Mutations at the interface between a nanobody and archaeal YciH

A leucine midway along a helix, flanked by hydrophobic and acidic neighbours, marked the site on the target, the stress response translation initiation inhibitor YciH from a Thermoproteota archaeon. All structures and binding changes here were computed by a predictive model, not measured.

Target sequence: MGGEFLNSGSEEDIFSIGEILESLDKEQRKIKIRSEKRKFGKDVTVIEGISEESAPEITKHLKSKLACGGTYKNGRIELQGAHKLAVKQILQSLGYPEENIILVD

Starting nanobody sequence, numbered sequentially like the target: QVKLEESGGGLVQAGGSLRLSCAASGRTFSKYSVGWFRQTPGKERELVAAIFGSNGSTHYADSVKGRFTISRDNAKSTVYLQMNSLKPEDTAVYYCAAKLPGIPGAYWGPGTQVTVSS

The predicted pose of the binder on its target:
């Protein structure tokens, strides 16, 4: 039971309602992950579709999990290195459905 | 901070219609995910409908699909729930809630009563 309203207007109620809306937001998002080659053959992983508001924390999480550099700008998360498949797995663990995560060349 | 206020509730005969409004005090409300929830005495609050950010995607509980329509007017910072073909089972207090994706916390209003007489 996500909504324990029986506890009346508490932190649990706010958490429940927020979790429901957050989960539904993730379920409707379409996410694209692509690999790019930059100068000198360096690989970059680019992620689109994450909300502007979620992107800083997701970028931080991805950088930590993958031990890589990265930034968020212009509606995209960019990570140093070739991480397309690993990013997909990490986003699934954060609640983004596999069917809505598209790997693009 | 966002403050939400519901309006448009009342008493209506079965088969009738009501339009609920959820007005927000001025912020960039268009980025919020907004949901209508309802609660009957002794039951948990349940999701009725939601509308998401600037992309306008919507979600409906199975019990209201085809009868209710959620919409938003970003210029007025308002989300609407058009409720058609109302049934006694729709009787509840209706609350709107707003969440900025990825940011902890949510806002909700005090609620508006909808009573559907048989």
């Amino acid at each position: 039971m996500g909504g324990e309203f029986l506890n009346s207007g508490s932190e649990e109620d706010i958490f429940s309602i927020g979790e429901i809306l957050e989960s539904l937001d993730k379920e409707q998002r379409k996410i694209k992950i692509r690999s790019e080659k930059r100068k000198f053959g360096k690989d970059v992983t680019v992620i689109e579709g994450i909300s502007e508001e979620s992107a800083p924390e997701i970028t931080k999480h991805l950088k930590s999990k993958l031990a890589c550099g990265g930034t968020y700008k212009n509606g995209r998360i960019e990570l140093q290195g070739a991480h397309k498949l690993a990013v997909k797995q990490i986003l699934q663990s954060l609640g983004y459905p596999e069917e809505n995560i598209i790997l693009v060349d | 901070q966002v403050k939400l206020e519901e309006s448009g509730g009342g008493l209506v005969q079965a088969g009738g219609s009501l339009r609920l409004s959820c007005a927000a005090s001025g912020r960039t409300f268009s980025k919020y995910s907004v949901g209508w929830f309802r609660q009957t005495p002794g039951k948990e609050r349940e999701l009725v409908a939601a509308i998401f950010g600037s992309n306008g995607s919507t979600h409906y509980a199975d019990s209201v699909k085809g009868r209710f329509t959620i919409s938003r007017d970003n210029a007025k910072s308002t989300v609407y729930l058009q409720m058609n073909s109302l049934k006694p089972e729709d009787t509840a207090v209706y609350y709107c809630a707003a969440k900025l994706p990825g940011i902890p916390g949510a806002y909700w209003g005090p609620g508006t009563q909808v009573t559907v007489s048989s």

That leucine, target L21, lay against binder framework residue F37, as did target I17 and I20. The binder's second complementarity-determining loop, CDR2, covered target L24, D25 and Q28. CDR3 reached target E22, E53 and S54, while CDR1 met target E52 and E53. Each round mutated the working design, the best sequence so far.

In round 1, introducing V34->N + K99->E into the binder sharply lowered its predicted affinity. Binder V34 in CDR1 had grazed target L21, while K99 in CDR3 had lain along target G18, L21 and E22, forming a salt bridge with E22. The variant could not be placed reliably. Repulsion between the new glutamate and target E22 was a plausible cause, although a polar residue at position 34 might also have disturbed the nanobody's core.

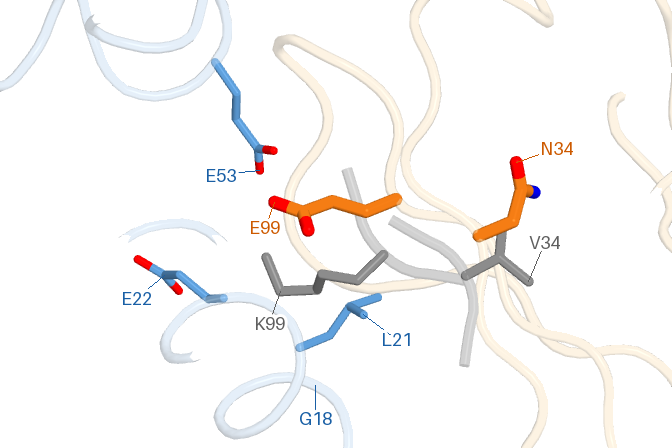
K99->E + V34->N near target G18, L21, E22 and E53, with old side chains gray, new ones orange and target residues blue. Only one of the repeated predictions is pictured each time, with dashes for its possible hydrogen bonds; the text goes by what most predictions agree on, which may be fewer bonds.

In round 2, grafting H59->S + L100->F onto the working design greatly loosened its modelled grip. Binder H59 in CDR2 had rested on target L24, and L100 in CDR3 on target E53. No dependable complex emerged. Serine may have left the target leucine uncovered, or the rigid phenyl ring may have fitted poorly beside the glutamate.

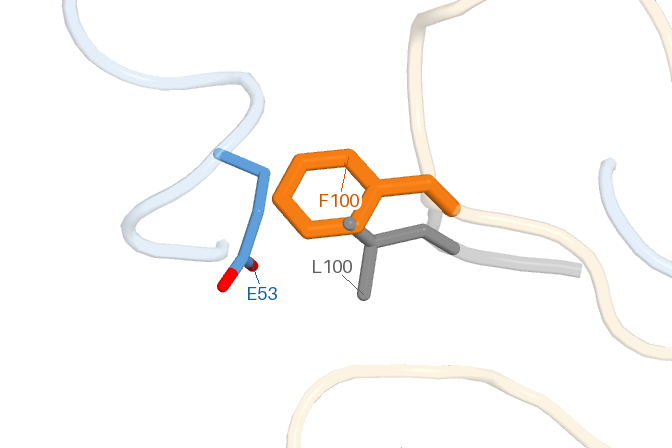
Binder L100->F beside target E53.

In round 3, what A97->L + L100->A did to predicted binding was weaken it severely. In CDR3, binder L97 pressed against target I17 and L21, which alanine had only brushed, and A100 still met target E53. However, the binder shifted, and its K31 lost the salt bridge to E53. The added bulk may have displaced the nanobody rather than filled a gap.

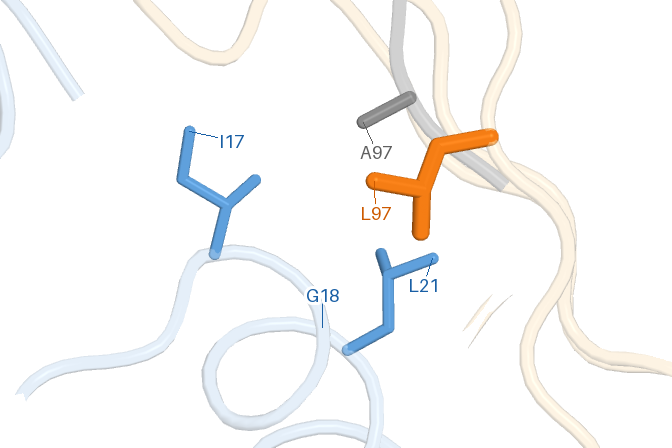
Binder A97->L near target I17, G18 and L21.

In round 4, introducing N55->K + L100->D was predicted to lower binding. Binder N55 in CDR2 had hydrogen-bonded to target Q28 and L100 had leaned on target E53, but neither replacement held a steady contact. The binder moved, gaining hydrogen bonds from its S54 to target E53 but losing the salt bridges from its K31 to target E52 and E53. That acidic patch may have repelled the aspartate.

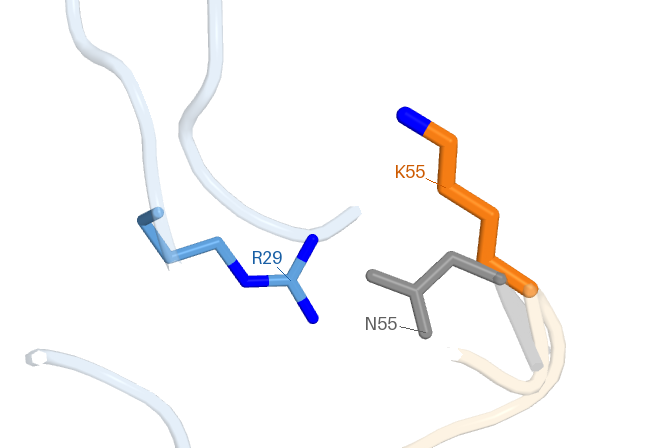
Binder N55->K near target R29, with the old binder laid onto the new pose.

In round 5, introducing S33->T + F52->L into the binder reduced its computed affinity. Binder T33 in CDR1 settled against target L21, which serine had hardly reached, and L52 in CDR2 kept the phenylalanine's contacts with target L24, D25 and Q28. Nearby, binder S57 lost its hydrogen bond and packing with target Q28, suggesting that the aromatic ring had helped position CDR2.

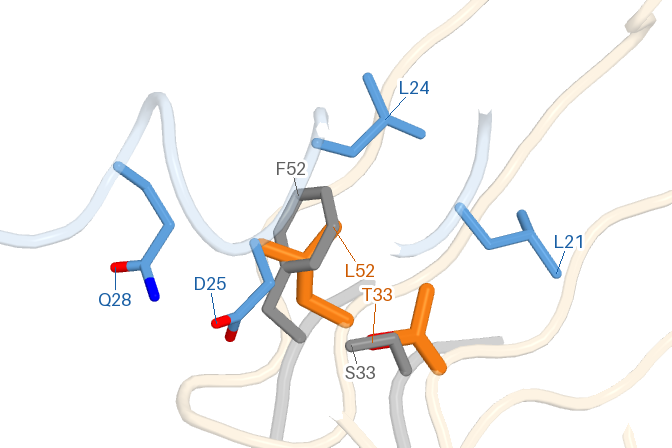
Binder F52->L + S33->T with target L21, L24, D25 and Q28.

In round 6, grafting K31->E + L100->S onto the working design loosened its predicted hold. In CDR1, binder E31 found no stable partner where lysine had paired with target E52 and E53, as expected for like charges. Binder S100 only skimmed target E22 and E53, giving up the leucine's packing. A new contact between binder W108 and target F5 evidently did not compensate.

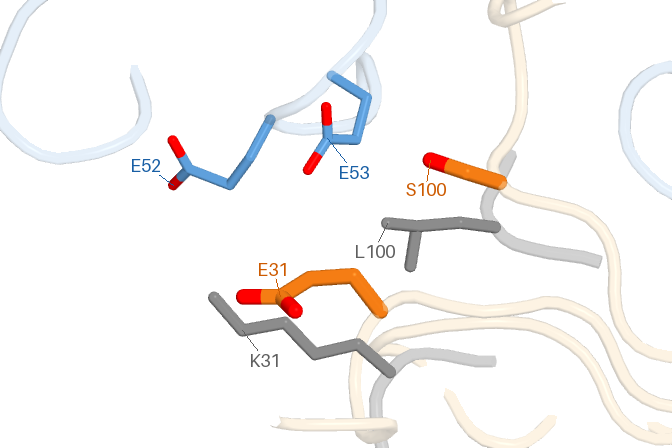
Binder K31->E + L100->S near target E52 and E53.

In round 7, the computed effect of A50->T + A98->V was to weaken binding greatly. Binder A50 in CDR2 had lightly touched target L21 and L24, and A98 in CDR3 had just reached L21. The model gave no trustworthy arrangement for the variant. Such faint contacts did not explain the loss, though branched side chains may have needed more room than these positions offered.

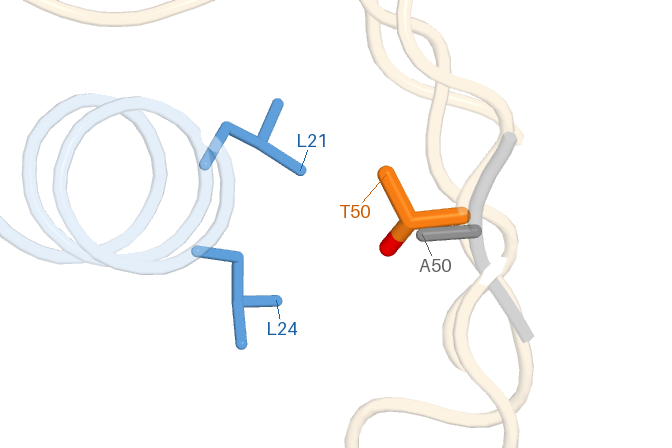
Binder A50->T near target L21 and L24.

In round 8, introducing G102->Q + A106->S lowered predicted binding. Binder G102 in CDR3 had hydrogen-bonded through its backbone to target E22 and S54. Glutamine kept the E22 bond, added a side-chain bond there and reached target I58, but lost target S54. Binder P101 also released that serine, and K31 and I103 lost target E53, while binder position 106 remained marginal. Glycine's flexibility probably suited this turn better than extra side-chain contacts did.

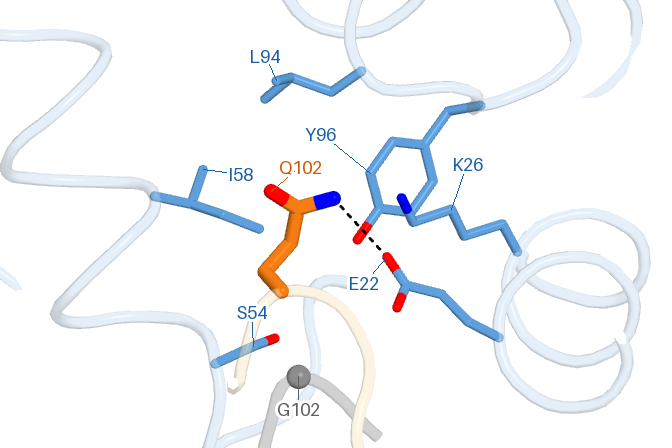
Binder G102->Q among target E22, K26, S54, I58, L94 and Y96.

In round 9, introducing H59->S + G102->V into the binder cut its expected affinity steeply. The mutations removed the histidine that covered target L24 and the glycine whose backbone bound target E22 and S54, and the complex became uncertain. H59->S had also accompanied the large loss in round 2, and G102 had been replaced in round 8, so either change could have been responsible.

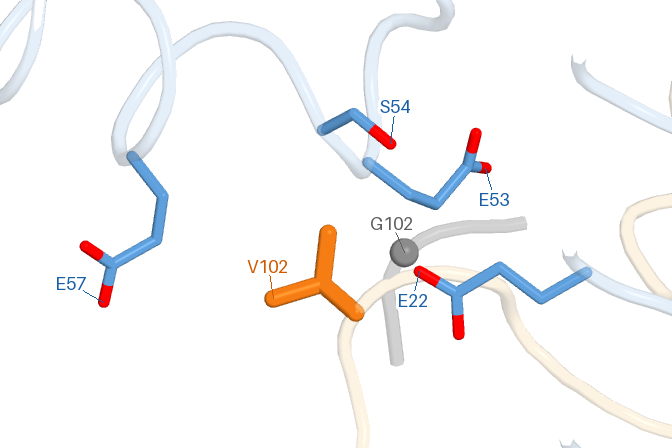
Binder G102->V near target E22, E53, S54 and E57.

In round 10, grafting V34->M + N55->D onto the working design left its modelled grip about the same. Binder M34 grazed target L21 as valine had, while D55 kept only a faint contact with target Q28 in place of the asparagine's hydrogen bond. That bond therefore seemed dispensable, unless methionine offset its loss. The mutations were not retained.

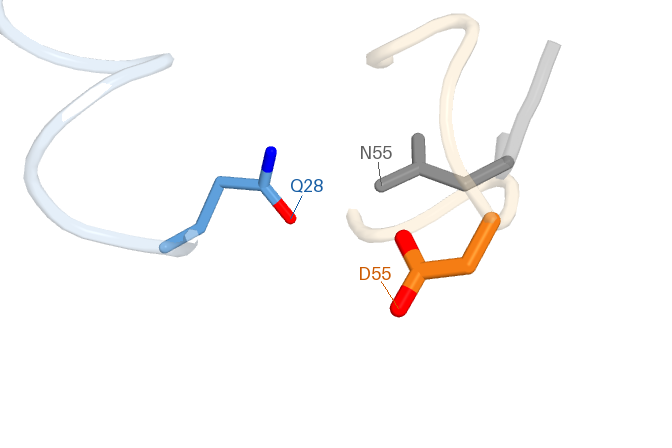
Binder N55->D beside target Q28.

In round 11, what F52->V + G105->Y did to computed binding was weaken it. Binder V52 still met target L24, D25 and Q28, but Y105 in CDR3 found no lasting partner where glycine had brushed target I14. Binder S54 gained a hydrogen bond to target D25, while binder I103 came away from target E53. A smaller packing surface at position 52 or a disturbed CDR3 could have accounted for the decline.

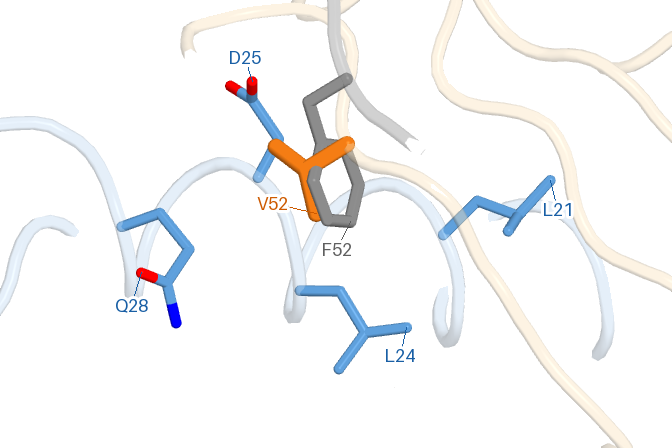
Binder F52->V with target L21, L24, D25 and Q28.

In round 12, introducing A98->D + L100->H was predicted to reduce binding. Neither new CDR3 residue engaged the target steadily, whereas their predecessors had skimmed target L21 and rested on E53, respectively. As the binder shifted, its P101 and P104 found contacts at target E53 and F15, but its K31 and K99 lost salt bridges to target E53 and E22. The more polar side chains may have reshaped the loop.

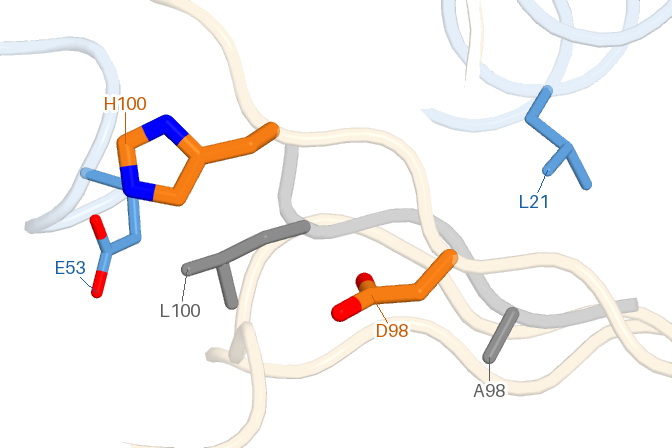
Binder L100->H + A98->D near target L21 and E53.

In round 13, introducing S33->N + S57->N into the binder, still the starting sequence, raised its predicted affinity. Binder S33 had scarcely reached target L21 and D25, whereas the longer asparagine hydrogen-bonded to D25. In CDR2, N57 preserved the hydrogen bond to target Q28 without the serine's packing. Binder P101 gained contact with target S51, although K31 lost its salt bridge to target E53. Pairing an amide with the aspartate was a likely benefit, but neither mutation was tested alone. Both entered the working design.

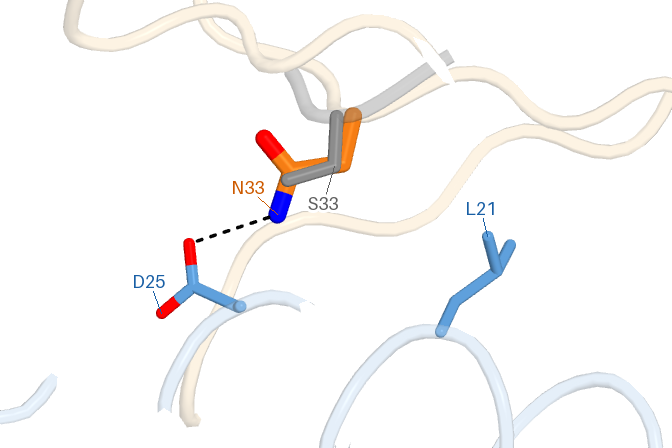
Binder S33->N near target L21 and D25.

In round 14, grafting F52->P + N57->G onto the new working design drastically loosened its computed grip. Binder F52 had spanned target L24, D25 and Q28, and N57 had hydrogen-bonded to Q28. The variant had no reliable placement. Besides removing those side chains, a restrictive proline and a flexible glycine could have altered the CDR2 backbone.

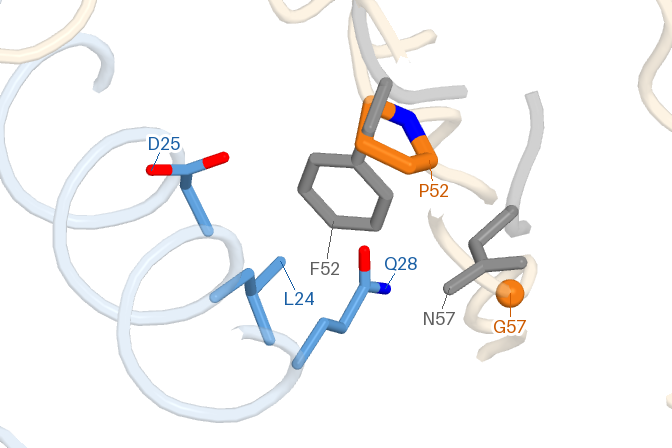
Binder F52->P + N57->G with target L24, D25 and Q28.

In round 15, the predicted effect of F52->P + Y107->K was to weaken binding severely. The binder again lost the ring over target L24, D25 and Q28, along with the CDR3 tyrosine that lay against target E4, and its position could not be established. Every variant replacing F52 had fared worse, which implicated the ring, although each carried another mutation.

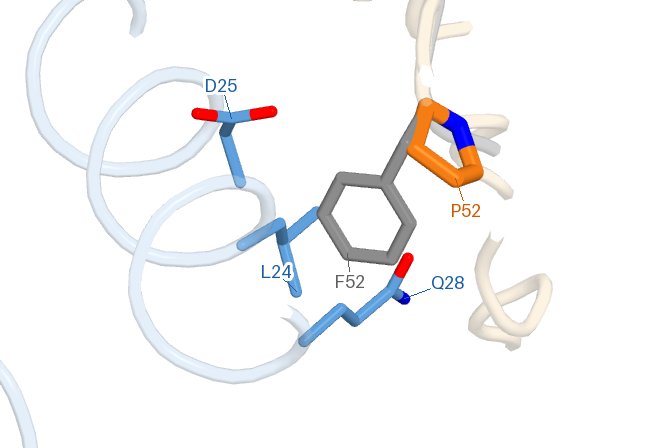
Binder F52->P near target L24, D25 and Q28.

In round 16, introducing K31->R + S54->D was predicted to raise binding. Binder K31 had only grazed target E52 and E53 in the working design, but arginine, with its longer reach and broad charged group, formed salt bridges with them. In CDR2, binder S54 had skimmed target Q28 and R29, and D54 formed a salt bridge with R29. Complementary charge at either position or both probably explained the gain, and the pair was kept.

The best design overall carried K31->R + S33->N + S54->D + S57->N. It had a confidently modelled interface and was predicted to bind far better than the starting nanobody.

Final sequence: QVKLEESGGGLVQAGGSLRLSCAASGRTFSRYNVGWFRQTPGKERELVAAIFGDNGNTHYADSVKGRFTISRDNAKSTVYLQMNSLKPEDTAVYYCAAKLPGIPGAYWGPGTQVTVSS

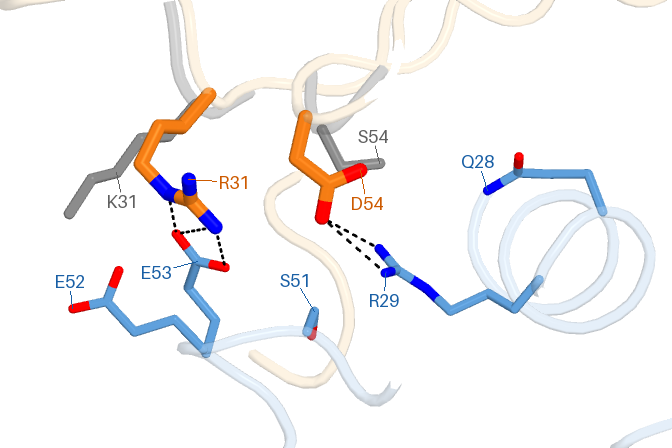
Binder K31->R + S54->D with target Q28, R29, S51, E52 and E53.



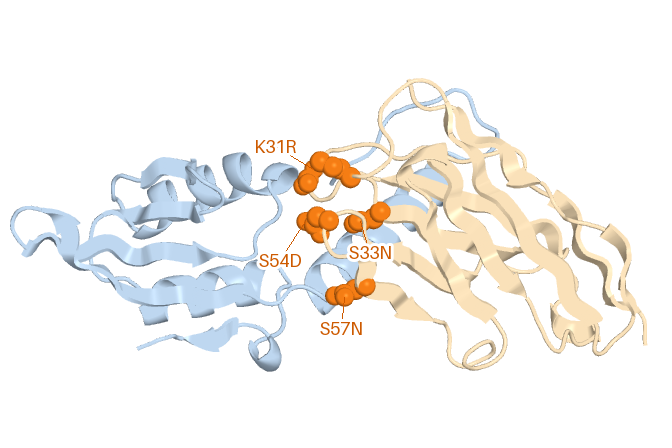
The whole final complex, with the target pale blue, the binder pale orange and side chains that differ from the start as orange spheres.

The predictions favored a binder that covered the hydrophobic face of the target helix and matched the polar groups around it. Binder F37 covered target I17, I20 and L21, supported by R45 on target I17 and W108 on target I14, although these framework positions were never varied. Binder L47, F52 and H59 gathered around target L24, where the results favored keeping the rings at 52 and 59. Around this core, the preferred binder offered arginine at 31 to target E52 and E53, lysine at 99 to target E22, aspartate at 54 to target R29, and asparagines at 33 and 57 to target D25 and Q28. In CDR3, it kept L100 and I103 against target E53, with P101 and G102 presenting their backbone to target S54.

Because mutations came in pairs, the features to avoid remained inferences. The predictions disfavored acidic residues at binder positions 31 and 98 to 100, larger replacements for the alanines at 50, 97 and 98, substitution of F52 or L100, and side chains at G102. They favored added polar contacts that preserved the existing fit over new contacts that came with a shifted binder.